Changes to an antibody Fv designed against a Microvirga DUF6894 protein

The target is a DUF6894 domain-containing protein from Microvirga, and the sequence used here may be just one domain of it. The site consists of neighboring strands and the loops beside them.

Target sequence: MPRYFFDTYDGERFFPDEEGQELEDTEAAKREAERALSDMARDGLPDGDQRSFIVSVRAEAGQVVLRAALSLVVEYPSRAQD

Starting heavy and light variable domains: VH: QVQLKQSDAELVKPGASVKISCKASGYDIIWAIIHWVKQKPEQGLDWIGYIMFFGGTTKYNEKFKDKVTLTADKSSSTASMHLNSLTSEDSAVYFCKRELDNEYYWGQGTTLTVSS VL: DILMTQSHKFMSTSVGDRVSITCKASQDIYHYLAWYQQKPGRSPKVLIYSYFNRHTGVPDRFTGSGSGTDFTLTISNVQSEDLTDYFCQQHSKLPITFGVGTKLELK

Predicted complex (target, then binder):
Amino acid sequence: MPRYFFDTYDGERFFPDEEGQELEDTEAAKREAERALSDMARDGLPDGDQRSFIVSVRAEAGQVVLRAALSLVVEYPSRAQD
Amino acid sequence: QVQLKQSDAELVKPGASVKISCKASGYDIIWAIIHWVKQKPEQGLDWIGYIMFFGGTTKYNEKFKDKVTLTADKSSSTASMHLNSLTSEDSAVYFCKRELDNEYYWGQGTTLTVSS
Amino acid sequence: DILMTQSHKFMSTSVGDRVSITCKASQDIYHYLAWYQQKPGRSPKVLIYSYFNRHTGVPDRFTGSGSGTDFTLTISNVQSEDLTDYFCQQHSKLPITFGVGTKLELK
């Protein structure tokens, strides 16, 4: 089975995946990337009014085959300026 | 492959505001983290903060949070830094730096001179 | 803030020599260290990230080592184009901080 590497950005640090994970295909890798984003969000939120998480999926040859991101944005439309 | 082109040098008076821009080419900037760094002669480098295009997330060094506002425009692939209430202490070279997938590319720098 | 200390502001060497530039953090930064080269009037260029990984296109003569608080950039077989400034950067904890640099000069 192909091996995929899941490099993550949690809004402050880049975490390269050195181990990787054997998965059936790129669709399986996409689902795993989505799970990683959900886990990062669960662990990292709440954290203010803006937070973003990114996963880059690399194949064994080193080529990025997909990217996924999850963002939280909070707006206060009625907040007075003074 | 990846280029970061910063706006031209600025000569401004104390009390004014300025916007320094950083335009990316060669890739989709939405996935990148754009850091801003100040370099004064003989004083080394100070990290100002970063912005992520996706979601607009920003983080600021506490010493710059009242001086600097970071913005990003996905449609033009441009990150911008607004500096307010300029003083001579703001005279420096300002760099943008792109971080994506272990790739670290710097813009050419923008020289800001604040003089009476 | 984490203080990054480079003990030597200047180091003298000759082409073909081996030189080691050190960087010490005021607290454990684990592996969150990068090394940069900067030529006068130019922007920094990353050489090493995650303390030992060479960035794309960086010659093999540049190697990074160390751990925790003590890190070393080693340049083997020094070339004339290597006679410039080098500094470290930590990103273990915000704010990101930099060493003041070490200038490598011809002996």

The structures are models, and every verdict on whether a change helps, hurts or leaves binding alone comes from computation, not measurement. Binder residues carry H: or L: for the heavy or light chain, and target residues have no prefix. Numbering runs sequentially along each chain and follows no antibody scheme. Each variant is built on and compared with the template, the best design so far.

At the start, the heavy chain covers the strands. H:Trp31, H:Met52 and H:Phe54 lie over the surface around Ile54 and Ala69, and H:Ile33 meets Tyr9. H:Asp101 hydrogen-bonds to Ser56 and forms a salt bridge with Arg67. The light chain rests against the loop from Glu12 to Phe15.

The first variant carries H:N102D in CDR-H3, where the asparagine lies against Phe14. The change is predicted to be harmless, but brings no gain, and the template stays. The aspartate finds no lasting partner, while L:Tyr32 picks up Pro16. The Phe14 contact seems to be dispensable, or else is offset by the new one.

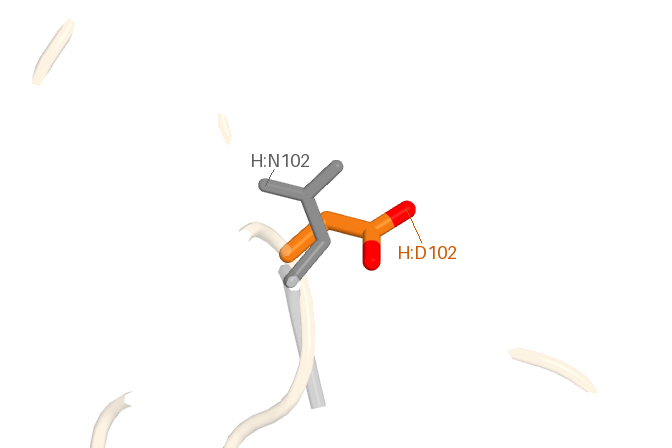
H:N102D, with the old binder laid onto the new pose and no target residue near enough to draw; in the close-ups the old side chain is gray, the new one orange and target residues blue. In every panel, a dashed line is a polar contact in that particular model; the text goes by what most predictions agree on, which may be fewer bonds.

Next, H:W31Y in CDR-H1 is combined with H:M52H in CDR-H2. The tryptophan spreads over Ile54, Arg67, Ala68 and Ala69, and the methionine touches Ser52 and Ile54. This variant is far less likely to bind, by the model, and is dropped. It cannot be placed reliably on the target. Both replacements put more polar groups over a largely nonpolar patch, which may explain the loss, though their separate effects are unknown.

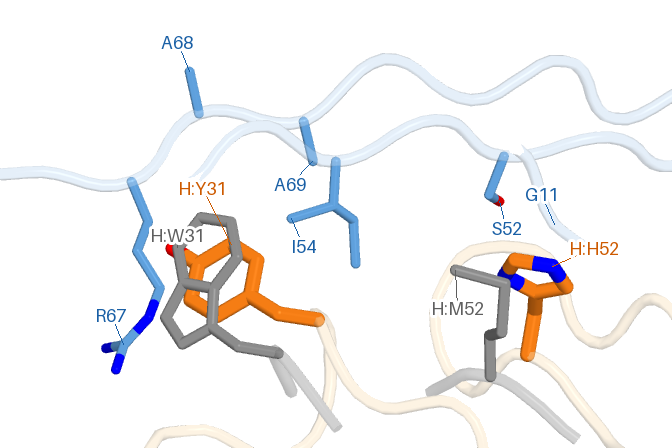
H:W31Y and H:M52H laid onto the earlier design's pose, with Gly11, Ser52, Ile54, Arg67, Ala68 and Ala69.

H:K59R in CDR-H2 comes together with L:S92F in CDR-L3. The lysine forms a salt bridge with Asp47, and the serine's backbone hydrogen-bonds to Arg13. The pair is predicted to strengthen binding and becomes the template. H:Arg59 now pairs with both Glu12 and Asp47, although it sits near the like-charged Arg51. L:Phe92 keeps the backbone bond and lays its ring against Arg13, and the backbone of H:Thr58 gains a bond to Gln50. Arginine's broad charged group can span acidic neighbors, and aromatic rings pair well with arginine, so either change could contribute.

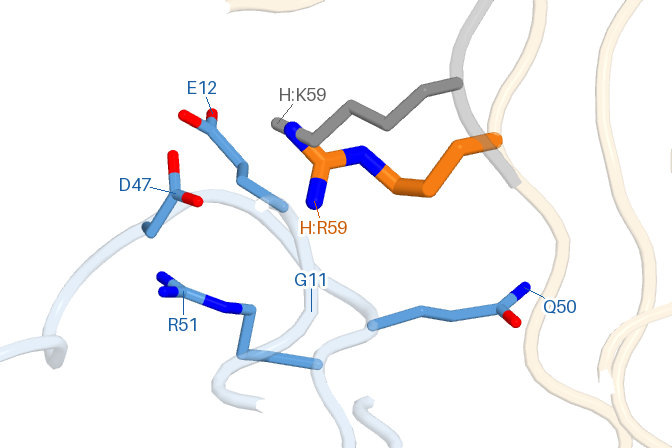
H:K59R with Gly11, Glu12, Asp47, Gln50 and Arg51.

H:Y50R replaces a CDR-H2 tyrosine that hydrogen-bonds to the backbone of Gly11. It comes out level in the prediction, leaving the template as it is. The arginine keeps that bond and adds one to Tyr9. Elsewhere, H:Phe54 reaches Leu70, H:Thr58 gains a side-chain bond to Gln50, and L:Tyr51 meets Pro16. The extra contacts bring no net benefit, perhaps because partly burying a charge has its own cost.

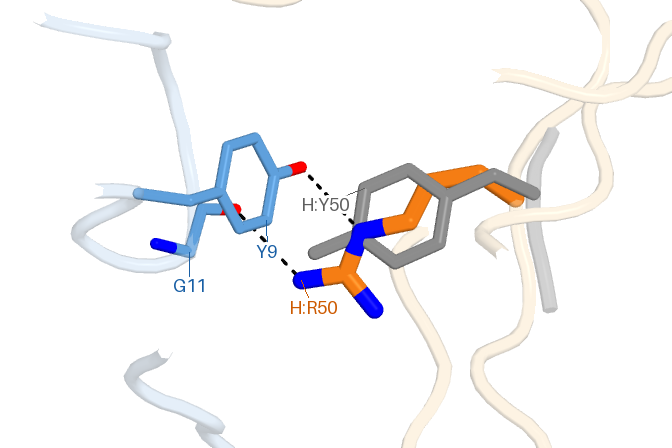
H:Y50R with Tyr9 and Gly11.

At the same position, H:Y50F removes the hydroxyl from the tyrosine that bonds to Gly11. This is predicted to be tolerated without being an improvement, and it is not kept. The phenylalanine only grazes Gly11 and Glu12. H:Thr58 loses its backbone bond to Gln50, and L:Tyr32 loses Arg13. The Gly11 bond therefore looks optional, at least while a ring fills the space.

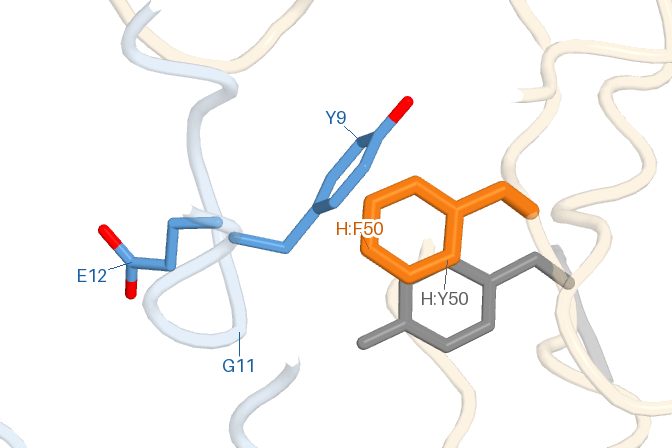
H:Y50F with Tyr9, Gly11 and Glu12.

Another variant joins H:G55D in CDR-H2 with L:K93Y in CDR-L3. The glycine just brushes Ser71 and Val73, and the lysine has no consistent target contact. Together they are predicted to be severely damaging, and both are discarded. The model gives no dependable arrangement of the complex. A charged side chain may fit poorly where glycine lay close to the strand, but the tyrosine could also be responsible.

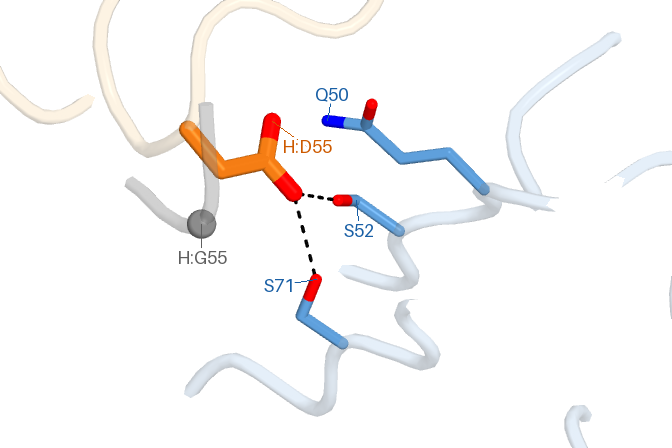
H:G55D with Gln50, Ser52 and Ser71.

H:M52G strips away the side chain that rests on Ser52 and Ile54. The prediction puts it far behind, so the methionine remains. Again no trustworthy pose emerges, and this time one change is enough. Glycine probably leaves a gap over Ile54 and may also loosen CDR-H2.

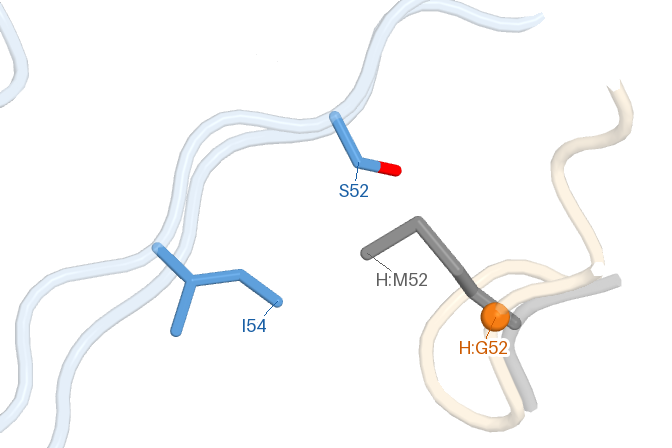
H:M52G with Ser52 and Ile54.

H:T57V, also in CDR-H2, alters a threonine that touches Gln50 and Ser52 and hydrogen-bonds to the latter. It is predicted to be helpful and is carried forward. The valine gives up that bond and lies along Gln50 and Arg51. New links appear elsewhere: a salt bridge from H:Asp28 to Arg67, a side-chain bond from H:Thr58 to Gln50, and a backbone bond from L:Leu94 to Glu12. Valine has nearly the shape of threonine, so a nonpolar surface against the carbon portions of these long side chains may seat the binder better than the hydroxyl does.

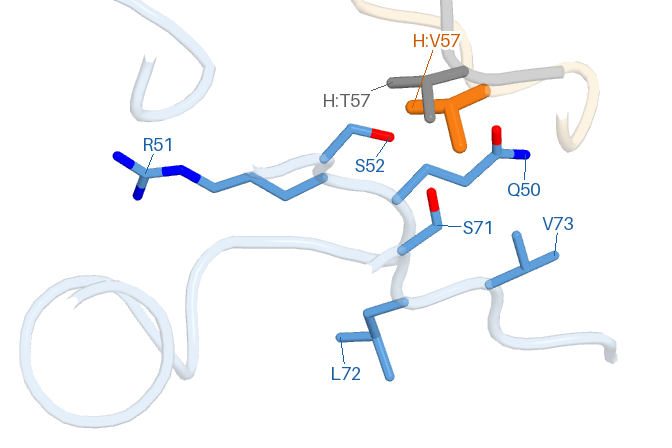
H:T57V with Gln50, Arg51, Ser52, Ser71, Leu72 and Val73.

In CDR-L3, L:H91Y is paired with L:F92N. The histidine makes only glancing contact with Glu12 and Arg13, while the phenylalanine lies against Arg13 and bonds to it through the backbone. The combination is predicted to weaken binding and is set aside. L:Tyr91 is as marginal as the histidine. L:Asn92 keeps the backbone bond but trades ring contact for a side-chain hydrogen bond, and L:Leu94 loses its bond to Glu12. The trade may be a poor one, but this variant cannot separate it from the effect of the tyrosine.

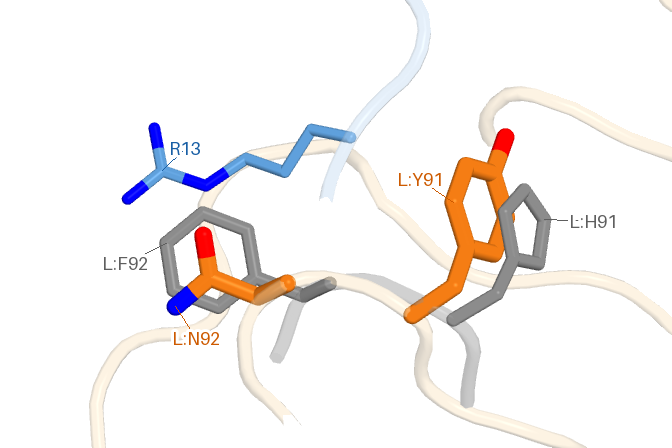
L:F92N and L:H91Y with Arg13.

L:F92Y adds a hydroxyl to the ring that sits against Arg13. Predicted binding is about the same, and the template keeps phenylalanine. The tyrosine reproduces both the ring contact and the backbone bond, suggesting that either aromatic serves here.

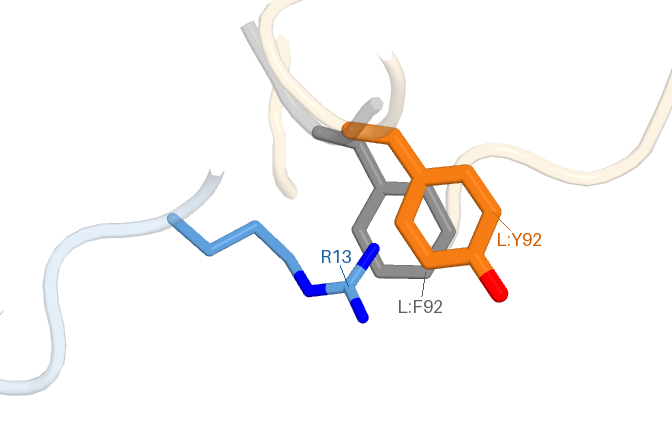
L:F92Y with Arg13.

H:Y50T puts a short, branched residue in place of the tyrosine bonded to Gly11. The change is predicted to be very harmful and is not adopted. The threonine hardly reaches Tyr9. H:Arg59 takes over bonding to the Gly11 backbone and H:Ile33 gains Ile54, but the binder lets go of much of the loop: H:Asn102 loses Phe14, L:Tyr32 loses Arg13, and L:Leu94 loses its Glu12 bond. Since arginine and phenylalanine are both tolerated, side-chain size is the likely requirement.

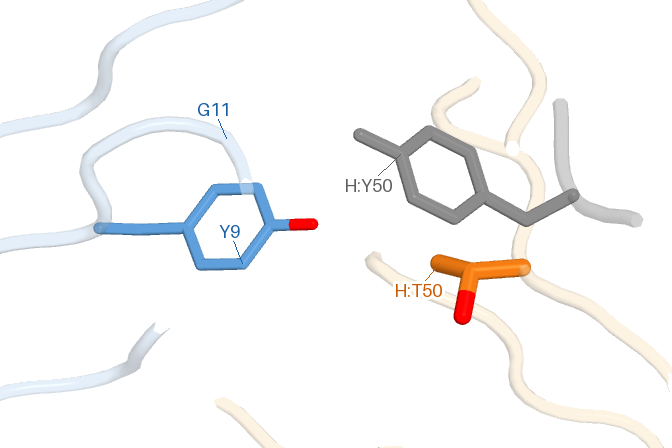
H:Y50T with Tyr9 and Gly11.

H:F54L in CDR-H2 is tried with L:F92S, a return to the starting serine. The heavy-chain ring covers Ala69, and the light-chain residue holds Arg13 by ring and backbone. The variant comes out behind in the prediction, so both phenylalanines stay. The leucine and serine make only faint contact with those partners, and L:Leu94 loses its Glu12 bond. H:Tyr50 gains contact with Tyr9 and Gly11, and H:Arg59 a salt bridge to Glu12, evidently without compensating. Lost aromatic surface is a plausible cause, at either position or both.

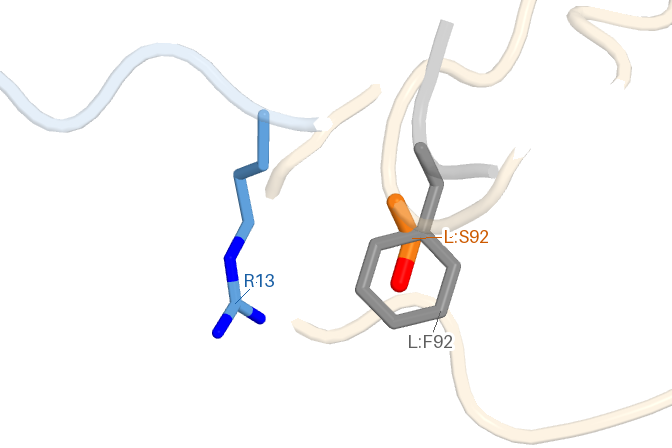
L:F92S with Arg13.

H:G55S is combined with L:Y32F in CDR-L1. In this template the glycine skims Val73 and the tyrosine leans on Arg13. The pair is predicted to be advantageous and forms the new template. H:Ser55 hydrogen-bonds to Ser52, and L:Phe32 touches both Arg13 and Phe15. H:Trp31 regains Ile54 and H:Met52 reaches Tyr9. A small, neutral hydroxyl suits a serine-bearing strand, and a less polar ring may settle better beside Phe15, but neither change is tested alone.

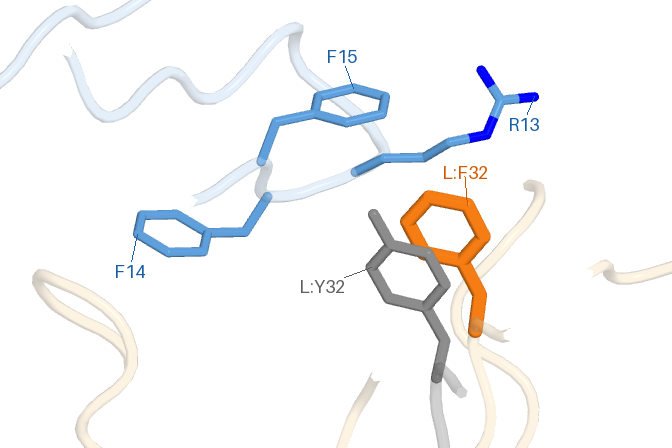
L:Y32F with Arg13, Phe14 and Phe15.

H:M52F replaces the methionine, which now touches Tyr9, Ser52 and Ile54. The resulting design is more likely to bind, by the model, and takes over as the template. The phenylalanine keeps Ser52 and Ile54, leaves Tyr9 and extends to Ala69, which H:Phe54 gives up. H:Ser55 adds a hydrogen bond to Ser71. A flat, rigid ring probably covers these small and nonpolar residues better than a flexible chain.

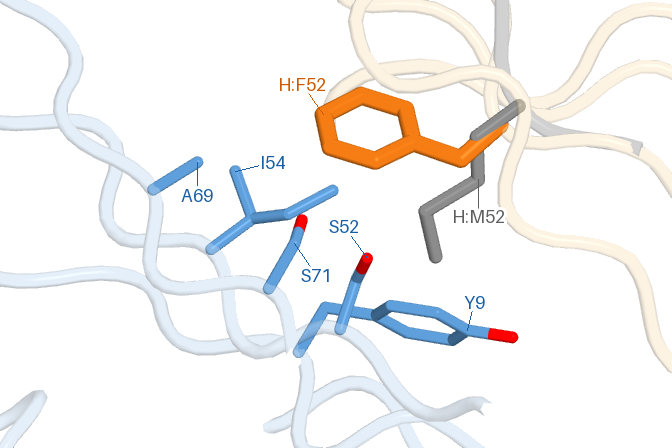
H:M52F with Tyr9, Ser52, Ile54, Ala69 and Ser71.

L:H91Y is now made by itself, with the histidine still at the fringe of Glu12 and Arg13. It is predicted to be harmful, and the histidine is retained. The tyrosine's own contacts are just as slight, while H:Leu100 loses Arg67 and L:Tyr51 loses Pro16. Direct contacts do not explain the result; the larger ring might disturb how the two chains fit together. This change could also account for the earlier loss alongside L:F92N.

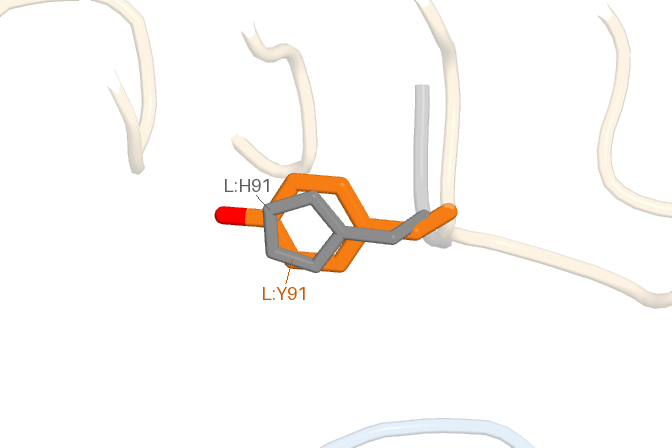
L:H91Y, with no target residue near enough to draw.

H:Y50D exchanges the tyrosine, now lying against Tyr9 and bonded to Gly11, for a short acidic residue. This is predicted to weaken binding, and the template is unchanged. The aspartate holds no regular contact with the target, and H:Ser55 loses its bond to Ser52. Like threonine, it is probably too short to fill the space, and nearby Glu12 may disfavor its charge.

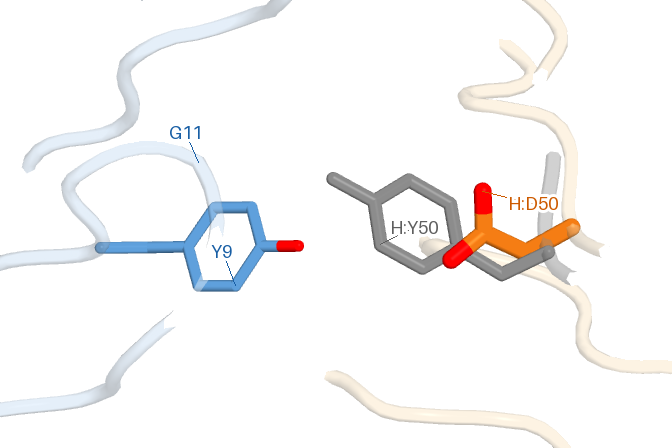
H:Y50D with Tyr9 and Gly11.

L:N53K, in CDR-L2, changes an asparagine with no persistent target contact. The variant comes out neither ahead nor behind in the prediction and is not carried forward. The lysine forms a salt bridge with Glu18, while L:Tyr51 loses Pro16. Ion pairs at the rim of an interface compete with water, which may be why this one adds little.

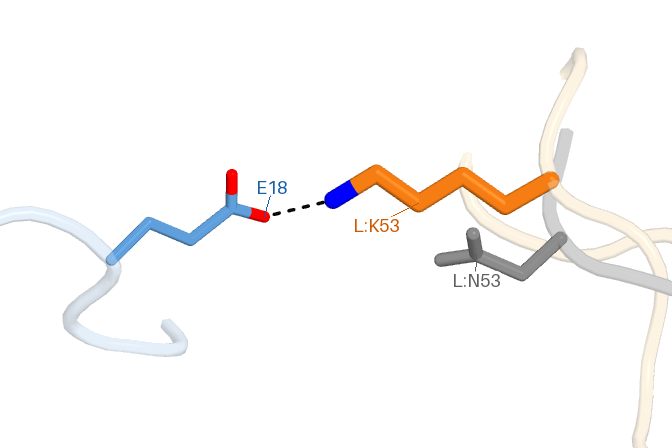
L:N53K with Glu18.

H:F52W enlarges the ring that covers Ser52, Ile54 and Ala69. It is predicted to weaken binding sharply, so phenylalanine stays. The tryptophan touches the same residues, but H:Ser55 loses its bonds to Ser52 and Ser71. The bulkier ring probably props CDR-H2 away from the strands. Together with the glycine result, this suggests a narrow range of useful sizes.

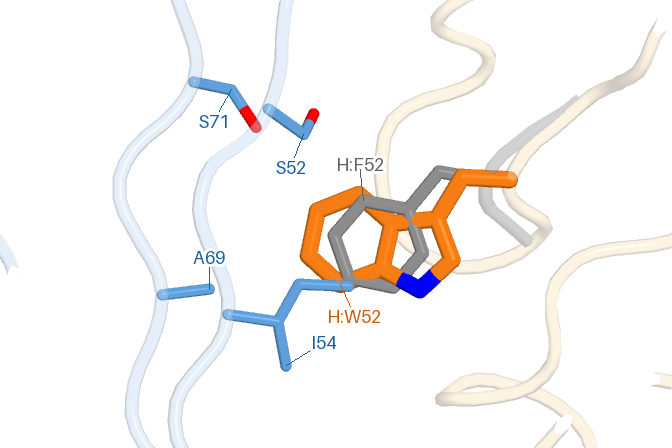
H:F52W with Ser52, Ile54, Ala69 and Ser71.

The best design overall is the template that gained H:M52F, and it also carries H:G55S, H:T57V, H:K59R, L:Y32F and L:S92F. It comes out far ahead of the start in the prediction, and its interface is modelled with confidence.

Final sequences: VH: QVQLKQSDAELVKPGASVKISCKASGYDIIWAIIHWVKQKPEQGLDWIGYIFFFSGVTRYNEKFKDKVTLTADKSSSTASMHLNSLTSEDSAVYFCKRELDNEYYWGQGTTLTVSS VL: DILMTQSHKFMSTSVGDRVSITCKASQDIYHFLAWYQQKPGRSPKVLIYSYFNRHTGVPDRFTGSGSGTDFTLTISNVQSEDLTDYFCQQHFKLPITFGVGTKLELK

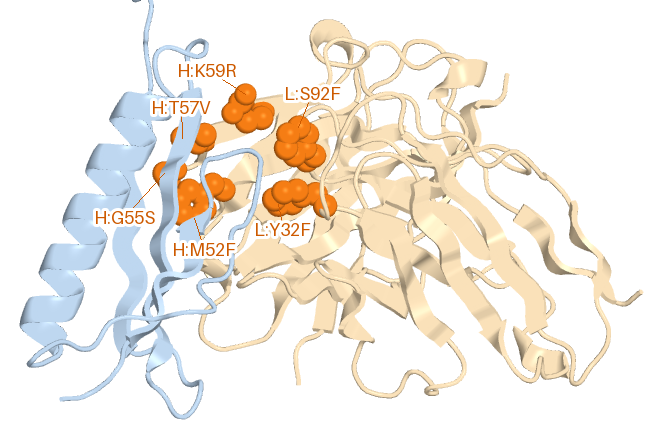
The whole final complex, with the target pale blue, the binder pale orange and side chains that differ from the start shown as orange spheres.

The predictions favor a binder that covers the strands with well-sized nonpolar side chains while holding the neighboring loop. The clearest preferences lie in CDR-H2: phenylalanine at H:52 over Ser52, Ile54 and Ala69, valine at H:57 along Gln50 and Arg51, and a large residue at H:50 by Tyr9 and Gly11, where tyrosine, phenylalanine and arginine do about equally well. Three further features arrive in paired changes, so their individual worth is less certain: serine at H:55 for Ser52 and Ser71, arginine at H:59 for Asp47, and aromatic rings at L:32 and L:92 against Arg13. H:Trp31 over the nonpolar patch and the acidic H:Asp28 and H:Asp101 beside Arg67 complete the modelled core, though none is changed alone.

The predictions argue against glycine or tryptophan at H:52, short side chains at H:50 and tyrosine at L:91. They also disfavor the pairs H:W31Y with H:M52H, H:G55D with L:K93Y, and H:F54L with L:F92S. An added hydrogen bond or salt bridge does not by itself improve predicted binding here, and side-chain size and fit appear to matter more.